# Reading an antibody interface on a VOC family protein, one substitution at a time

Let's begin with the surface. The target is a VOC family protein from Bacteroidota, and the binder is an antibody Fv, a VH paired with a VL. Together they cover a patch built from a helix, an exposed edge of strands and the loops between them. Everything here, structures and outcomes alike, comes from computational prediction; no assay has tested any of it.

Target sequence: MEIINCNLTIMVHSLEASIRFYTETLGFTLKHRFGNNWADIEGPGINLGLHPTADEIIQGNNLQIGIRVSDLKKATSDLMEKGLRMQPNKNDQANLNSFCDPDGNILYLIEI

Starting design, VH and VL: VH: QVQLTESGPGLVAPSQSLSITCTVSGFSIANRRLHWVRQPPGKGLEWLVVIMQQDFDYYNSALKSRLSISKDNSKSQVFLKMNSLQTDDTAMYYCARGNTLKYWGQGTTLTVSS VL: DIELTQSPATLSVTPGDSVSLSCRASQSVYDVLHWYQQKSHESPRLLIKYAKTLESGIPSRFSGSGSGTDFTLSINSVETEDFGMYFCQQNLLQVYTFGGGTKLEIK

Computed backbone of the complex, before any changes:
């Protein structure tokens, strides 16, 4: 088996809102958009695929996107200025702040 | 069949605290969005809070110091606690489910009066 | 938080008229804007999701349009059962907000 690369597919209700979240809010790069059917997003060390769905998105905690930052306070402040609400310390980890994307998928900032 | 049913004390004095319960059937609350929304008499809808999973909850900014949400997955129940009740907290309180608020309970009335 | 302003506050019409209800957001919510109907003594009912998508079981005389900050709910040929309150709602940034509502009443 010869693997070219991998991505993580994220089920979304609004492709436009999720593209803006991952690009304008998080600073990831939109690589390609296929109409309203798919978007390829490139982050540092991760490839994401945004897949629209009409189904209710089920909330889980078995997969999360970790974002390593050099300055947790600054990164948190930057996201809060863009309107995000953080949920720090819910998991007894002082160096970690959690939040959700538009569809409730869990992300967290963690300081190196 | 999805059902949500709210229950609460009905009448409470000012400055007291209360708990309102949403009991659900027809789905698991462990991994669904559950909300509380209120409506004062003759007025519009005011969203209060959502719980998405036990560790994640988001609150109306103006009210978050007085509200908390929790759930008991085994009893299929979601709880709203409110502190420091005032007369302007008098409203119909609704429980709702979804990313969009597709499923609603029939509501329970809270009257805060001396 | 993102504020939603609905206009008009009250709209008086005769059954058979076609109407449009406005919702304006204080900042772009893209298409993350939904419409609800509430009749007297009833729970709200989801009509339109994501600006334009008709919820299952809602009559086709209802439609939604707009994106960004300006949204419209249209009712083509109002029926007597359509009178009541209409609310818009957004949830772009994890916090939900409702508009103040538009009352649709018989002239």
């Amino acid at each position: 088996m010869e693997i070219i690369n991998c991505n993580l597919t994220i089920m979304v209700h609004s492709l436009e809102a999720s593209i803006r979240f991952y690009t304008e809010t998080l600073g990831f790069t939109l690589k390609h958009r296929f109409g309203n059917n798919w978007a390829d997003i490139e982050g540092p060390g991760i490839n994401l695929g945004l897949h629209p769905t009409a189904d209710e998105i089920i909330q889980g905690n078995n997969l999360q996107i970790g974002i390593r930052v050099s300055d947790l306070k600054k990164a948190t402040s930057d996201l809060m200025e863009k309107g995000l609400r953080m949920q720090p310390n819910k998991n007894d980890q002082a160096n970690l702040n959690s939040f959700c994307d538009p569809d409730g998928n869990i992300l967290y900032l963690i300081e190196i | 069949q999805v059902q949500l049913t709210e229950s609460g004390p009905g009448l409470v004095a000012p400055s007291q605290s209360l708990s309102i319960t949403c009991t659900v059937s027809g789905f698991s609350i462990a991994n669904r969005r559950l909300h509380w929304v209120r409506q004062p008499p003759g007025k519009g809808l005011e969203w209060l809070v959502v719980i998405m999973q036990q560790d994640f909850d988001y609150y109306n900014s103006a009210l978050k110091s007085r509200l908390s949400i929790s759930k008991d997955n085994s009893k299929s129940q979601v709880f709203l606690k409110m502190n420091s009740l005032q007369t302007d907290d008098t409203a119909m309180y609704y429980c709702a489910r979804g990313n969009t608020l597709k499923y609603w309970g029939q509501g329970t009335t809270l009257t805060v009066s001396s | 938080d993102i504020e939603l302003t609905q206009s008009p506050a009250t709209l008086s019409v005769t059954p058979g008229d076609s109407v449009s209800l406005s919702c304006r957001a204080s900042q772009s919510v893209y298409d993350v804007l939904h419409w609800y109907q509430q009749k007297s003594h009833e729970s709200p009912r989801l009509l339109i999701k994501y600006a334009k998508t008709l919820e299952s079981g809602i009559p086709s005389r209802f439609s939604g349009s707009g994106s960004g900050t300006d949204f419209t709910l249209s009712i083509n040929s109002v029926e007597t059962e359509d009178f009541g309150m209409y609310f818009c709602q957004q949830n772009l940034l994890q916090v939900y907000t409702f508009g103040g509502g538009t009352k649709l009443e018989i002239k």

Residues are numbered sequentially along each chain. VH lies across the target's E56 to Q64 loop and the strand residues from S98 to I106. Its CDR-H1 places R32 in a salt bridge with target E56, while CDR-H2 runs past R85, Q87 and C100. In CDR-H3, R97 also pairs with E56, and N99 meets H13. VL takes the other side: Y30 rests on the helix at E16, A17 and R20, Y50 meets H13 and S14, and CDR-L3 reaches G83, R85 and C100. So the patch mixes charge, exposed backbone and some greasy surface. This design is our first baseline.

## VH D57E + VL L93W

The first candidate lengthens an acid in CDR-H2 and puts a large aromatic in CDR-L3. Predicted binding of the target by this binder improves after D57E + L93W, and both substitutions enter the baseline.

At VH 57 little changes: the residue's backbone hydrogen bonds to target Q87 before and after. At VL 93, leucine touches G83, whereas tryptophan reaches F21 and P102. A broad aromatic plausibly suits that nonpolar pair, but the two substitutions arrive together, so neither can claim the credit.

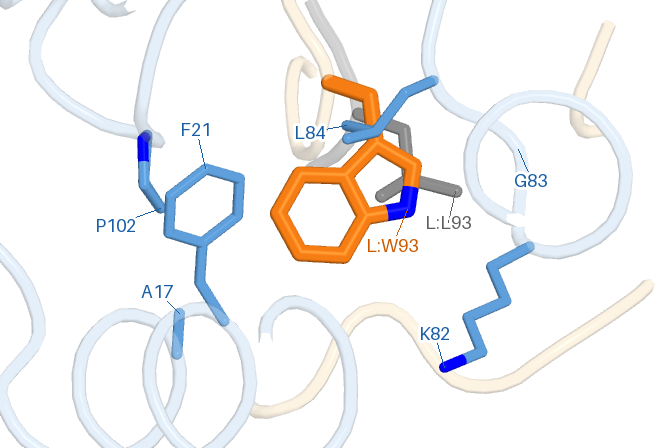
Close-up of VL L93W with target residues A17, F21, K82, G83, L84 and P102; the old side chain is gray, the new one orange and the target blue. These views use one predicted model apiece and draw its polar contacts as dashes; the text follows the consensus of the predictions, so the two can differ.

## VH E57W + VH Y58R

Next, two neighbors in CDR-H2 change: the new glutamate becomes tryptophan, and the tyrosine beside it becomes arginine. Against the baseline, E57W + Y58R likely loses on binding, by prediction, and the baseline stands.

Position 57 keeps its backbone hydrogen bond to Q87. Y58 had been touching R85, Q87 and C100 and hydrogen bonding to Q87; R58 keeps only a hydrogen bond to the backbone of R85. Placing a positive side chain near the target's own R85 probably invites repulsion, though E57W may share the blame.

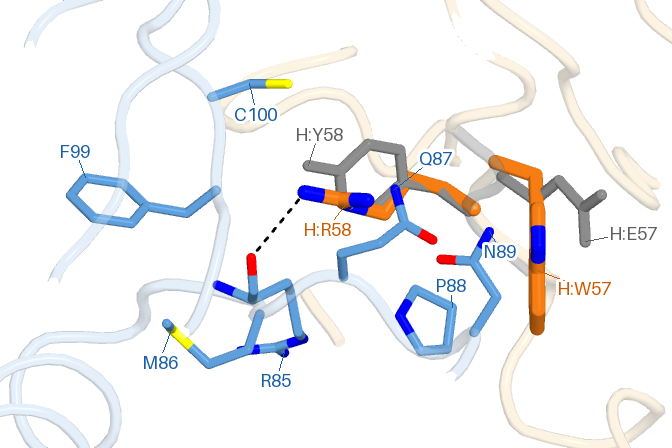
Close-up of VH Y58R and E57W with target residues R85, M86, Q87, P88, N89, F99 and C100.

## VL Y50G + VL L92Y

Now to VL, where CDR-L2 loses a tyrosine side chain and CDR-L3 gains one. Summary for Y50G + L92Y: a predicted setback, and the baseline is unchanged.

Y50 had rested against H13 and S14; glycine has no side chain to do so and leaves no lasting contact. L92 had only grazed A17 and P102, and Y92 makes firmer contact with A17. The extra contact does not rescue the candidate. The lost tyrosine surface is one possible reason, but this pair cannot separate the two changes.

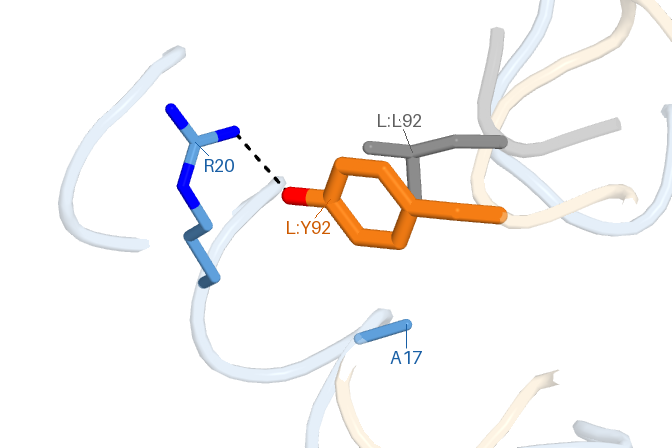
Close-up of VL L92Y with target residues A17 and R20.

## VH Y58R + VL Q94F

Arginine returns at VH 58, this time with phenylalanine replacing glutamine in CDR-L3. The way I see it, Y58R + Q94F is a large loss for predicted binding, and neither substitution is kept.

R58 now only skims R85 and Q87. Q94 had used its side chain to hydrogen bond to the backbones of D101 and P102; F94 touches a longer stretch, C100 to G104, but cannot make those bonds. More contact with less polarity looks like a poor trade beside exposed backbone. How much of the damage belongs to each substitution stays open.

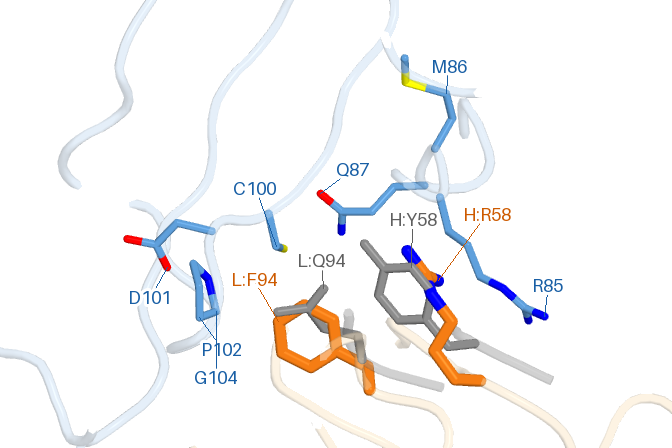
Close-up of VL Q94F and VH Y58R with target residues R85, M86, Q87, C100, D101, P102 and G104.

## VL Q94N

Same CDR-L3 position, but a smaller step: glutamine to asparagine, which keeps the amide and shortens the side chain. Predicted binding of the target improves after Q94N, and asparagine joins the baseline.

This one stands alone, so the credit is clean. The mechanism is less so. N94 keeps the hydrogen bond to the backbone of D101 but gives up the one to P102 and the contact with C100. Meanwhile VH Y58 gains a hydrogen bond to the backbone of C100, and VL W93 touches A17. Perhaps the shorter amide fits better here, but the contacts do not prove it.

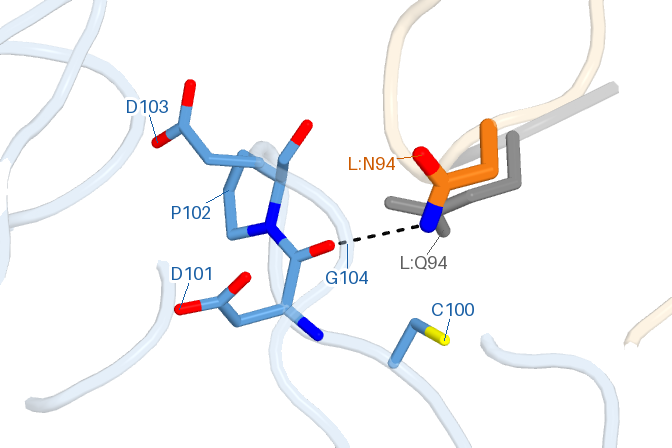
Close-up of VL Q94N with target residues C100, D101, P102, D103 and G104.

## VH R32L + VH G98I

Over to the E56 side. CDR-H1 swaps arginine for leucine, and CDR-H3 swaps glycine for isoleucine. Against the baseline, R32L + G98I likely loses on binding, as modelled, so both are dropped.

R32 had paired with E56 and rested on I58; L32 has no lasting contact. Position 98 only brushes E56 either way. Nearby, VH N31 loses its contact with I58 and its backbone hydrogen bond to Q59. Leucine cannot answer the negative charge of E56, which is a likely part of the cost.

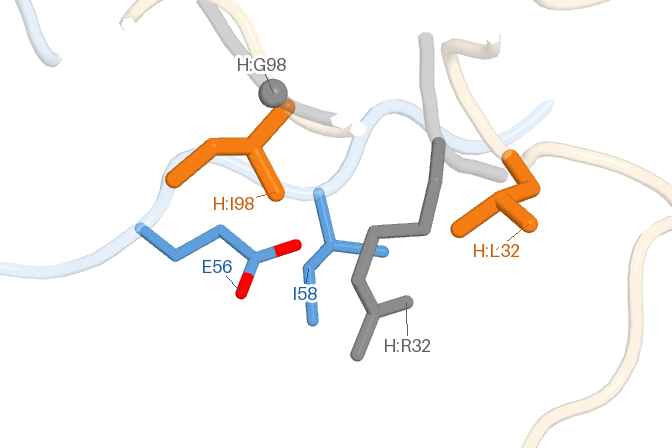
Close-up of VH R32L and G98I with target residues E56 and I58.

## VH M52E

In CDR-H2, methionine gives way to glutamate. Summary for M52E: a large predicted setback, and methionine stays.

M52 had rested against Q59. E52 makes only fleeting contact with Q59, C100 and G104, and N31 again loses its backbone hydrogen bond to Q59. With no positive partner among those residues, a buried or half-buried acid would be expected to pay for its charge. Here a single substitution carries the whole result.

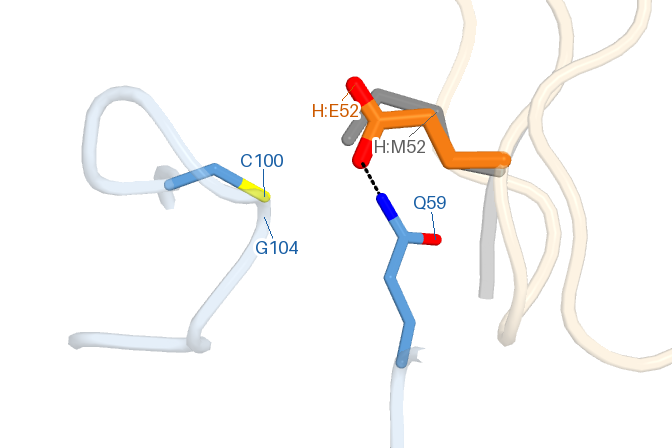
Close-up of VH M52E with target residues Q59, C100 and G104.

## VH R32K + VL V32I

Back to VH 32, now with lysine, which keeps the positive charge, alongside a slightly larger aliphatic in CDR-L1. The way I see it, R32K + V32I is a large loss for predicted binding, and the baseline holds.

K32 merely grazes E56, where R32 held a salt bridge and also covered I58. On VL, I32 actually makes more of S14 and A17 than V32 did. N31 loses its bond to Q59 once more. Charge alone appears not to replace arginine here, although the paired change leaves some doubt.

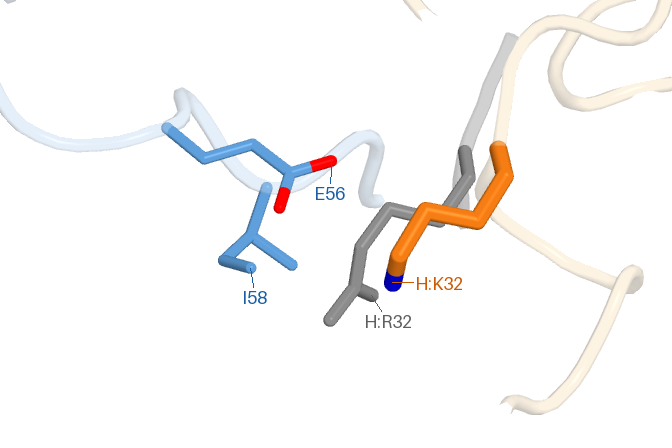
Close-up of VH R32K with target residues E56 and I58.

## VH R97G

E56 has a second arginine partner, R97 in CDR-H3, and this candidate trims it to glycine. Predicted binding of the target remains comparable after R97G; the baseline keeps its arginine.

The salt bridge from position 97 disappears, and R32 loses its contact with I58. One inference is that R32's charge still satisfies E56 well enough, making the second arginine largely redundant.

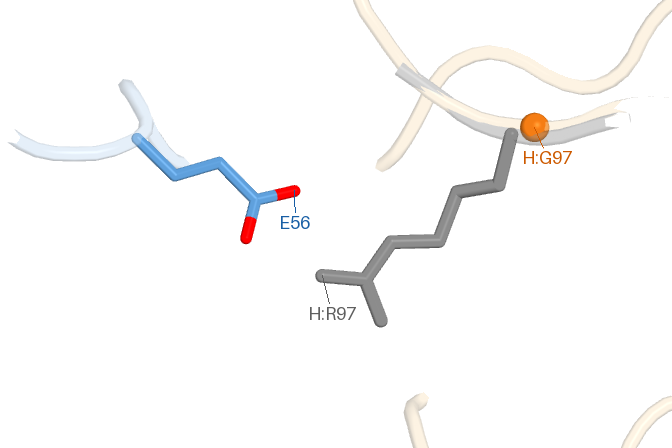
Close-up of VH R97G with target residue E56.

## VH D55N + VL Y50R

Here CDR-H2 loses a negative charge and CDR-L2 gains a positive one. Against the baseline, D55N + Y50R likely loses on binding, again a prediction, and neither goes forward.

D55 had skimmed Q87 and K90; N55 forms a backbone hydrogen bond to K90. R50 bonds to the backbone of H13 and touches H13, but no longer covers S14. New hydrogen bonds therefore do not save the candidate. Losing an acid near the positive K90 may matter, but the contacts do not settle it.

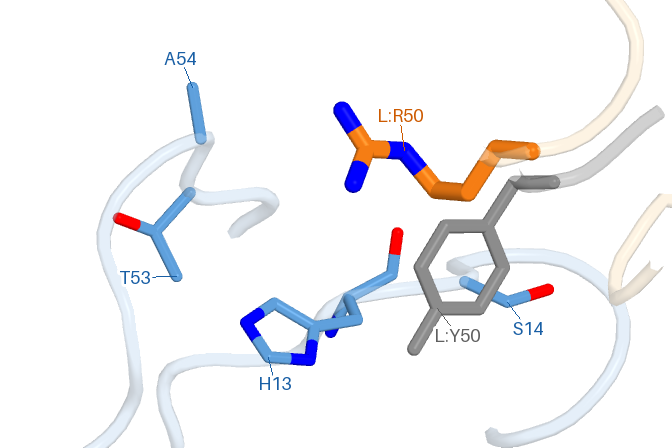
Close-up of VL Y50R with target residues H13, S14, T53 and A54.

## VH Y58N + VH N99Q

CDR-H2 gets a smaller polar residue at 58, and CDR-H3 gets a longer amide at 99. Summary for Y58N + N99Q: a predicted improvement, and both become part of the baseline.

N58 still touches R85 but gives up tyrosine's hydrogen bond to the backbone of C100. N99 had only touched H13; Q99 also hydrogen bonds to H13, D103 and the backbone of P102. The longer amide's extra reach is the most visible gain, yet with two substitutions the credit remains shared.

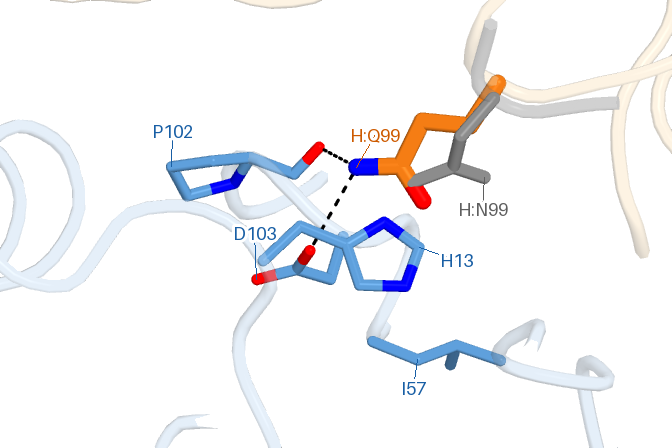
Close-up of VH N99Q with target residues H13, I57, P102 and D103.

## VL Y50G

Glycine at VL 50 comes back, this time alone. The way I see it, Y50G is a non-event for predicted binding, and tyrosine stays in the baseline.

That is striking, because Y50 hydrogen bonds to H13 and touches both H13 and S14, and glycine does none of this. Perhaps those contacts add little net benefit. It also suggests that L92Y, or the combination, weighed on the earlier pair, though the baseline has changed since then.

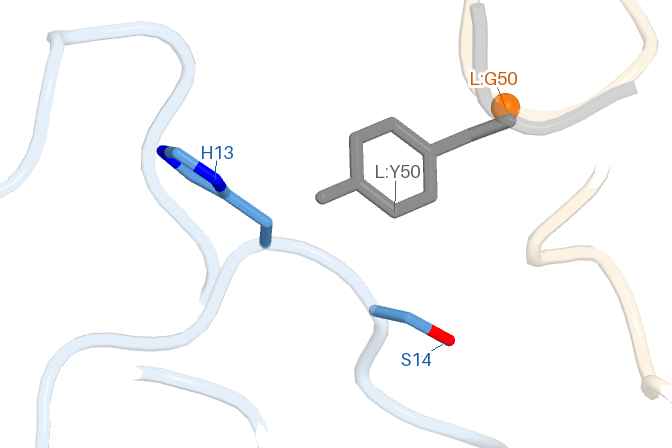
Close-up of VL Y50G with target residues H13 and S14.

## VH R32L + VH Q53H

Leucine reappears at VH 32, joined by histidine at 53 in CDR-H2. Predicted binding of the target deteriorates after R32L + Q53H, and the baseline is unchanged.

As before, L32 loses both the salt bridge with E56 and the contact with I58, and N31 loses its hold on I58 and Q59. Q53 had hydrogen bonded to Q59 and to the backbone of G104; H53 bonds to the backbone of G60 instead. The missing charge opposite E56 is again a plausible cause, with Q53H a possible contributor.

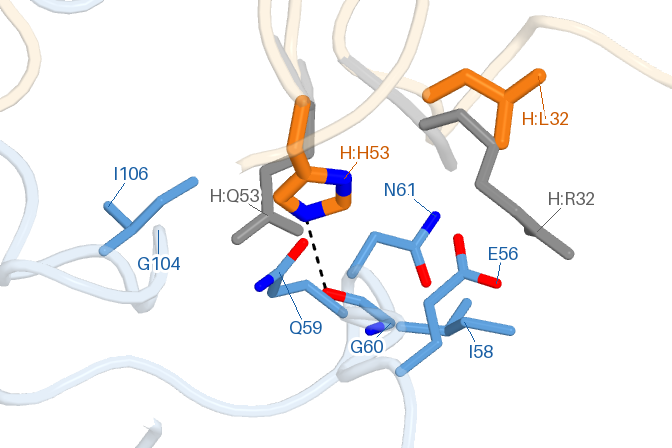
Close-up of VH Q53H and R32L with target residues E56, I58, Q59, G60, N61, G104 and I106.

## VH Y59T

Further along CDR-H2, tyrosine becomes threonine. Against the baseline, Y59T likely ties on binding, by prediction, and tyrosine remains.

Position 59 meets R85 through a backbone hydrogen bond, and that bond survives. Since the recorded contact never depended on the side chain, a tie is easy to accept.

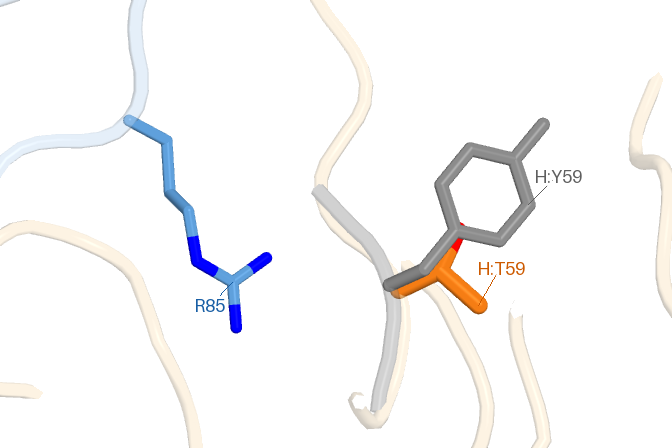
Close-up of VH Y59T with target residue R85.

## VH F56V + VL Y30F

This candidate shrinks an aromatic in CDR-H2 and removes a hydroxyl in CDR-L1. Summary for F56V + Y30F: a neutral change, as predicted, and neither is adopted.

F56 touches Q87, S98, F99 and C100; V56 keeps only Q87 and C100. Meanwhile F30 touches E16 and A17 as well as R20, where Y30 had only R20. A loss on one side may offset a gain on the other, but a pair cannot show that.

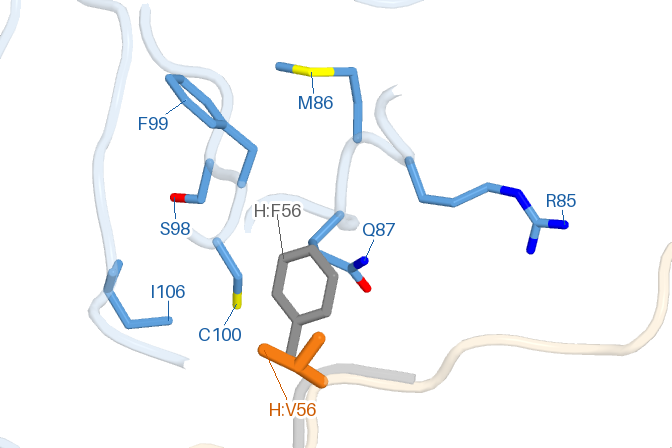
Close-up of VH F56V with target residues R85, M86, Q87, S98, F99, C100 and I106.

## VH Q53Y + VH Q99N

CDR-H2 takes a bulky aromatic at 53, while CDR-H3 returns from glutamine to asparagine. The way I see it, Q53Y + Q99N is a loss for predicted binding, and the baseline keeps both glutamines.

Y53 touches more of the loop, including G60 and N61, but gives up the hydrogen bonds to Q59 and the backbone of G104. N99 still bonds to H13 but loses D103 and the backbone of P102. Fewer polar links probably hurt; which position matters more is unresolved.

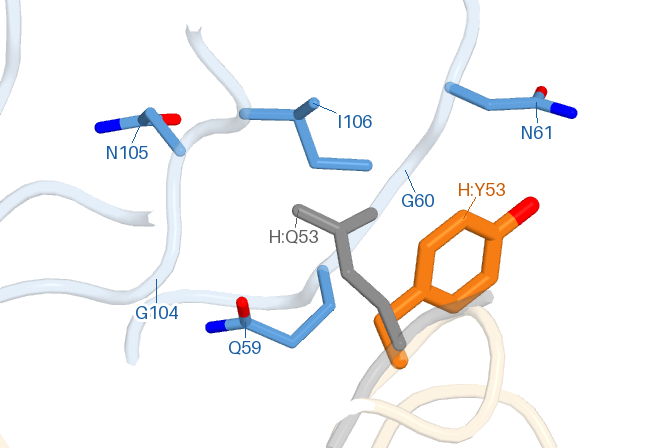
Close-up of VH Q53Y with target residues Q59, G60, N61, G104, N105 and I106.

## VH F56Y

Finally for CDR-H2's phenylalanine, a hydroxyl is added. Predicted binding of the target remains comparable after F56Y, and phenylalanine stays.

Y56 gains a hydrogen bond to the backbone of R85 and still touches Q87, F99 and C100. Against that, N31 loses its backbone hydrogen bond to Q59. The aromatic ring is kept, and the added polar contact brings no clear net gain.

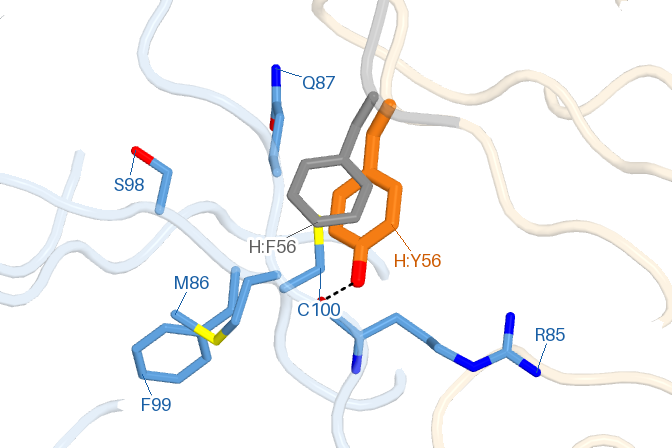
Close-up of VH F56Y with target residues R85, M86, Q87, S98, F99 and C100.

## The design that stands

The overall best is the baseline carrying VH D57E, Y58N and N99Q with VL L93W and Q94N. It is predicted to bind far better than the starting design.

Final design, VH and VL: VH: QVQLTESGPGLVAPSQSLSITCTVSGFSIANRRLHWVRQPPGKGLEWLVVIMQQDFENYNSALKSRLSISKDNSKSQVFLKMNSLQTDDTAMYYCARGQTLKYWGQGTTLTVSS VL: DIELTQSPATLSVTPGDSVSLSCRASQSVYDVLHWYQQKSHESPRLLIKYAKTLESGIPSRFSGSGSGTDFTLSINSVETEDFGMYFCQQNLWNVYTFGGGTKLEIK

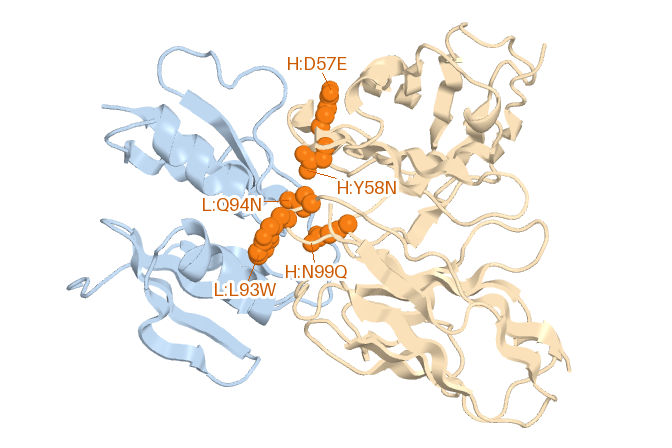
The whole final complex, target in pale blue and binder in pale orange, with the side chains that differ from the start shown as orange spheres.

## What this target wants from a binder

Start at E56. The predictions favor arginine at VH 32: leucine and lysine both accompany losses, always beside another substitution. The second arginine, VH 97, looks dispensable when changed alone.

In CDR-H2, the predictions favor a neutral residue at 52, and the glutamate result is the clearest warning of all. Glutamine at 53 looks preferable to histidine or tyrosine, though neither was isolated. At 58, avoid arginine near the target's R85; asparagine belongs to a winning pair. Position 56 tolerates tyrosine, and 59 tolerates threonine, where a backbone bond does the work. Acids at 55 and 57 remain in the best design, but their separate value is unproven.

Around H13 and the strand backbone, favor amides: glutamine at VH 99, with shared credit, and asparagine at VL 94, which earns its gain alone. Phenylalanine at VL 94 accompanies a large loss. Tryptophan at VL 93 suits the nonpolar F21 and P102 surface, again with shared credit. Tyrosine at VL 50 seems optional, since glycine ties there on its own, while arginine appears only in a losing pair.

The broader lesson is that counting contacts is not enough. The predictions favor matched charge and well-placed polar groups over sheer bulk, and whether any of these designs truly binds is still unknown.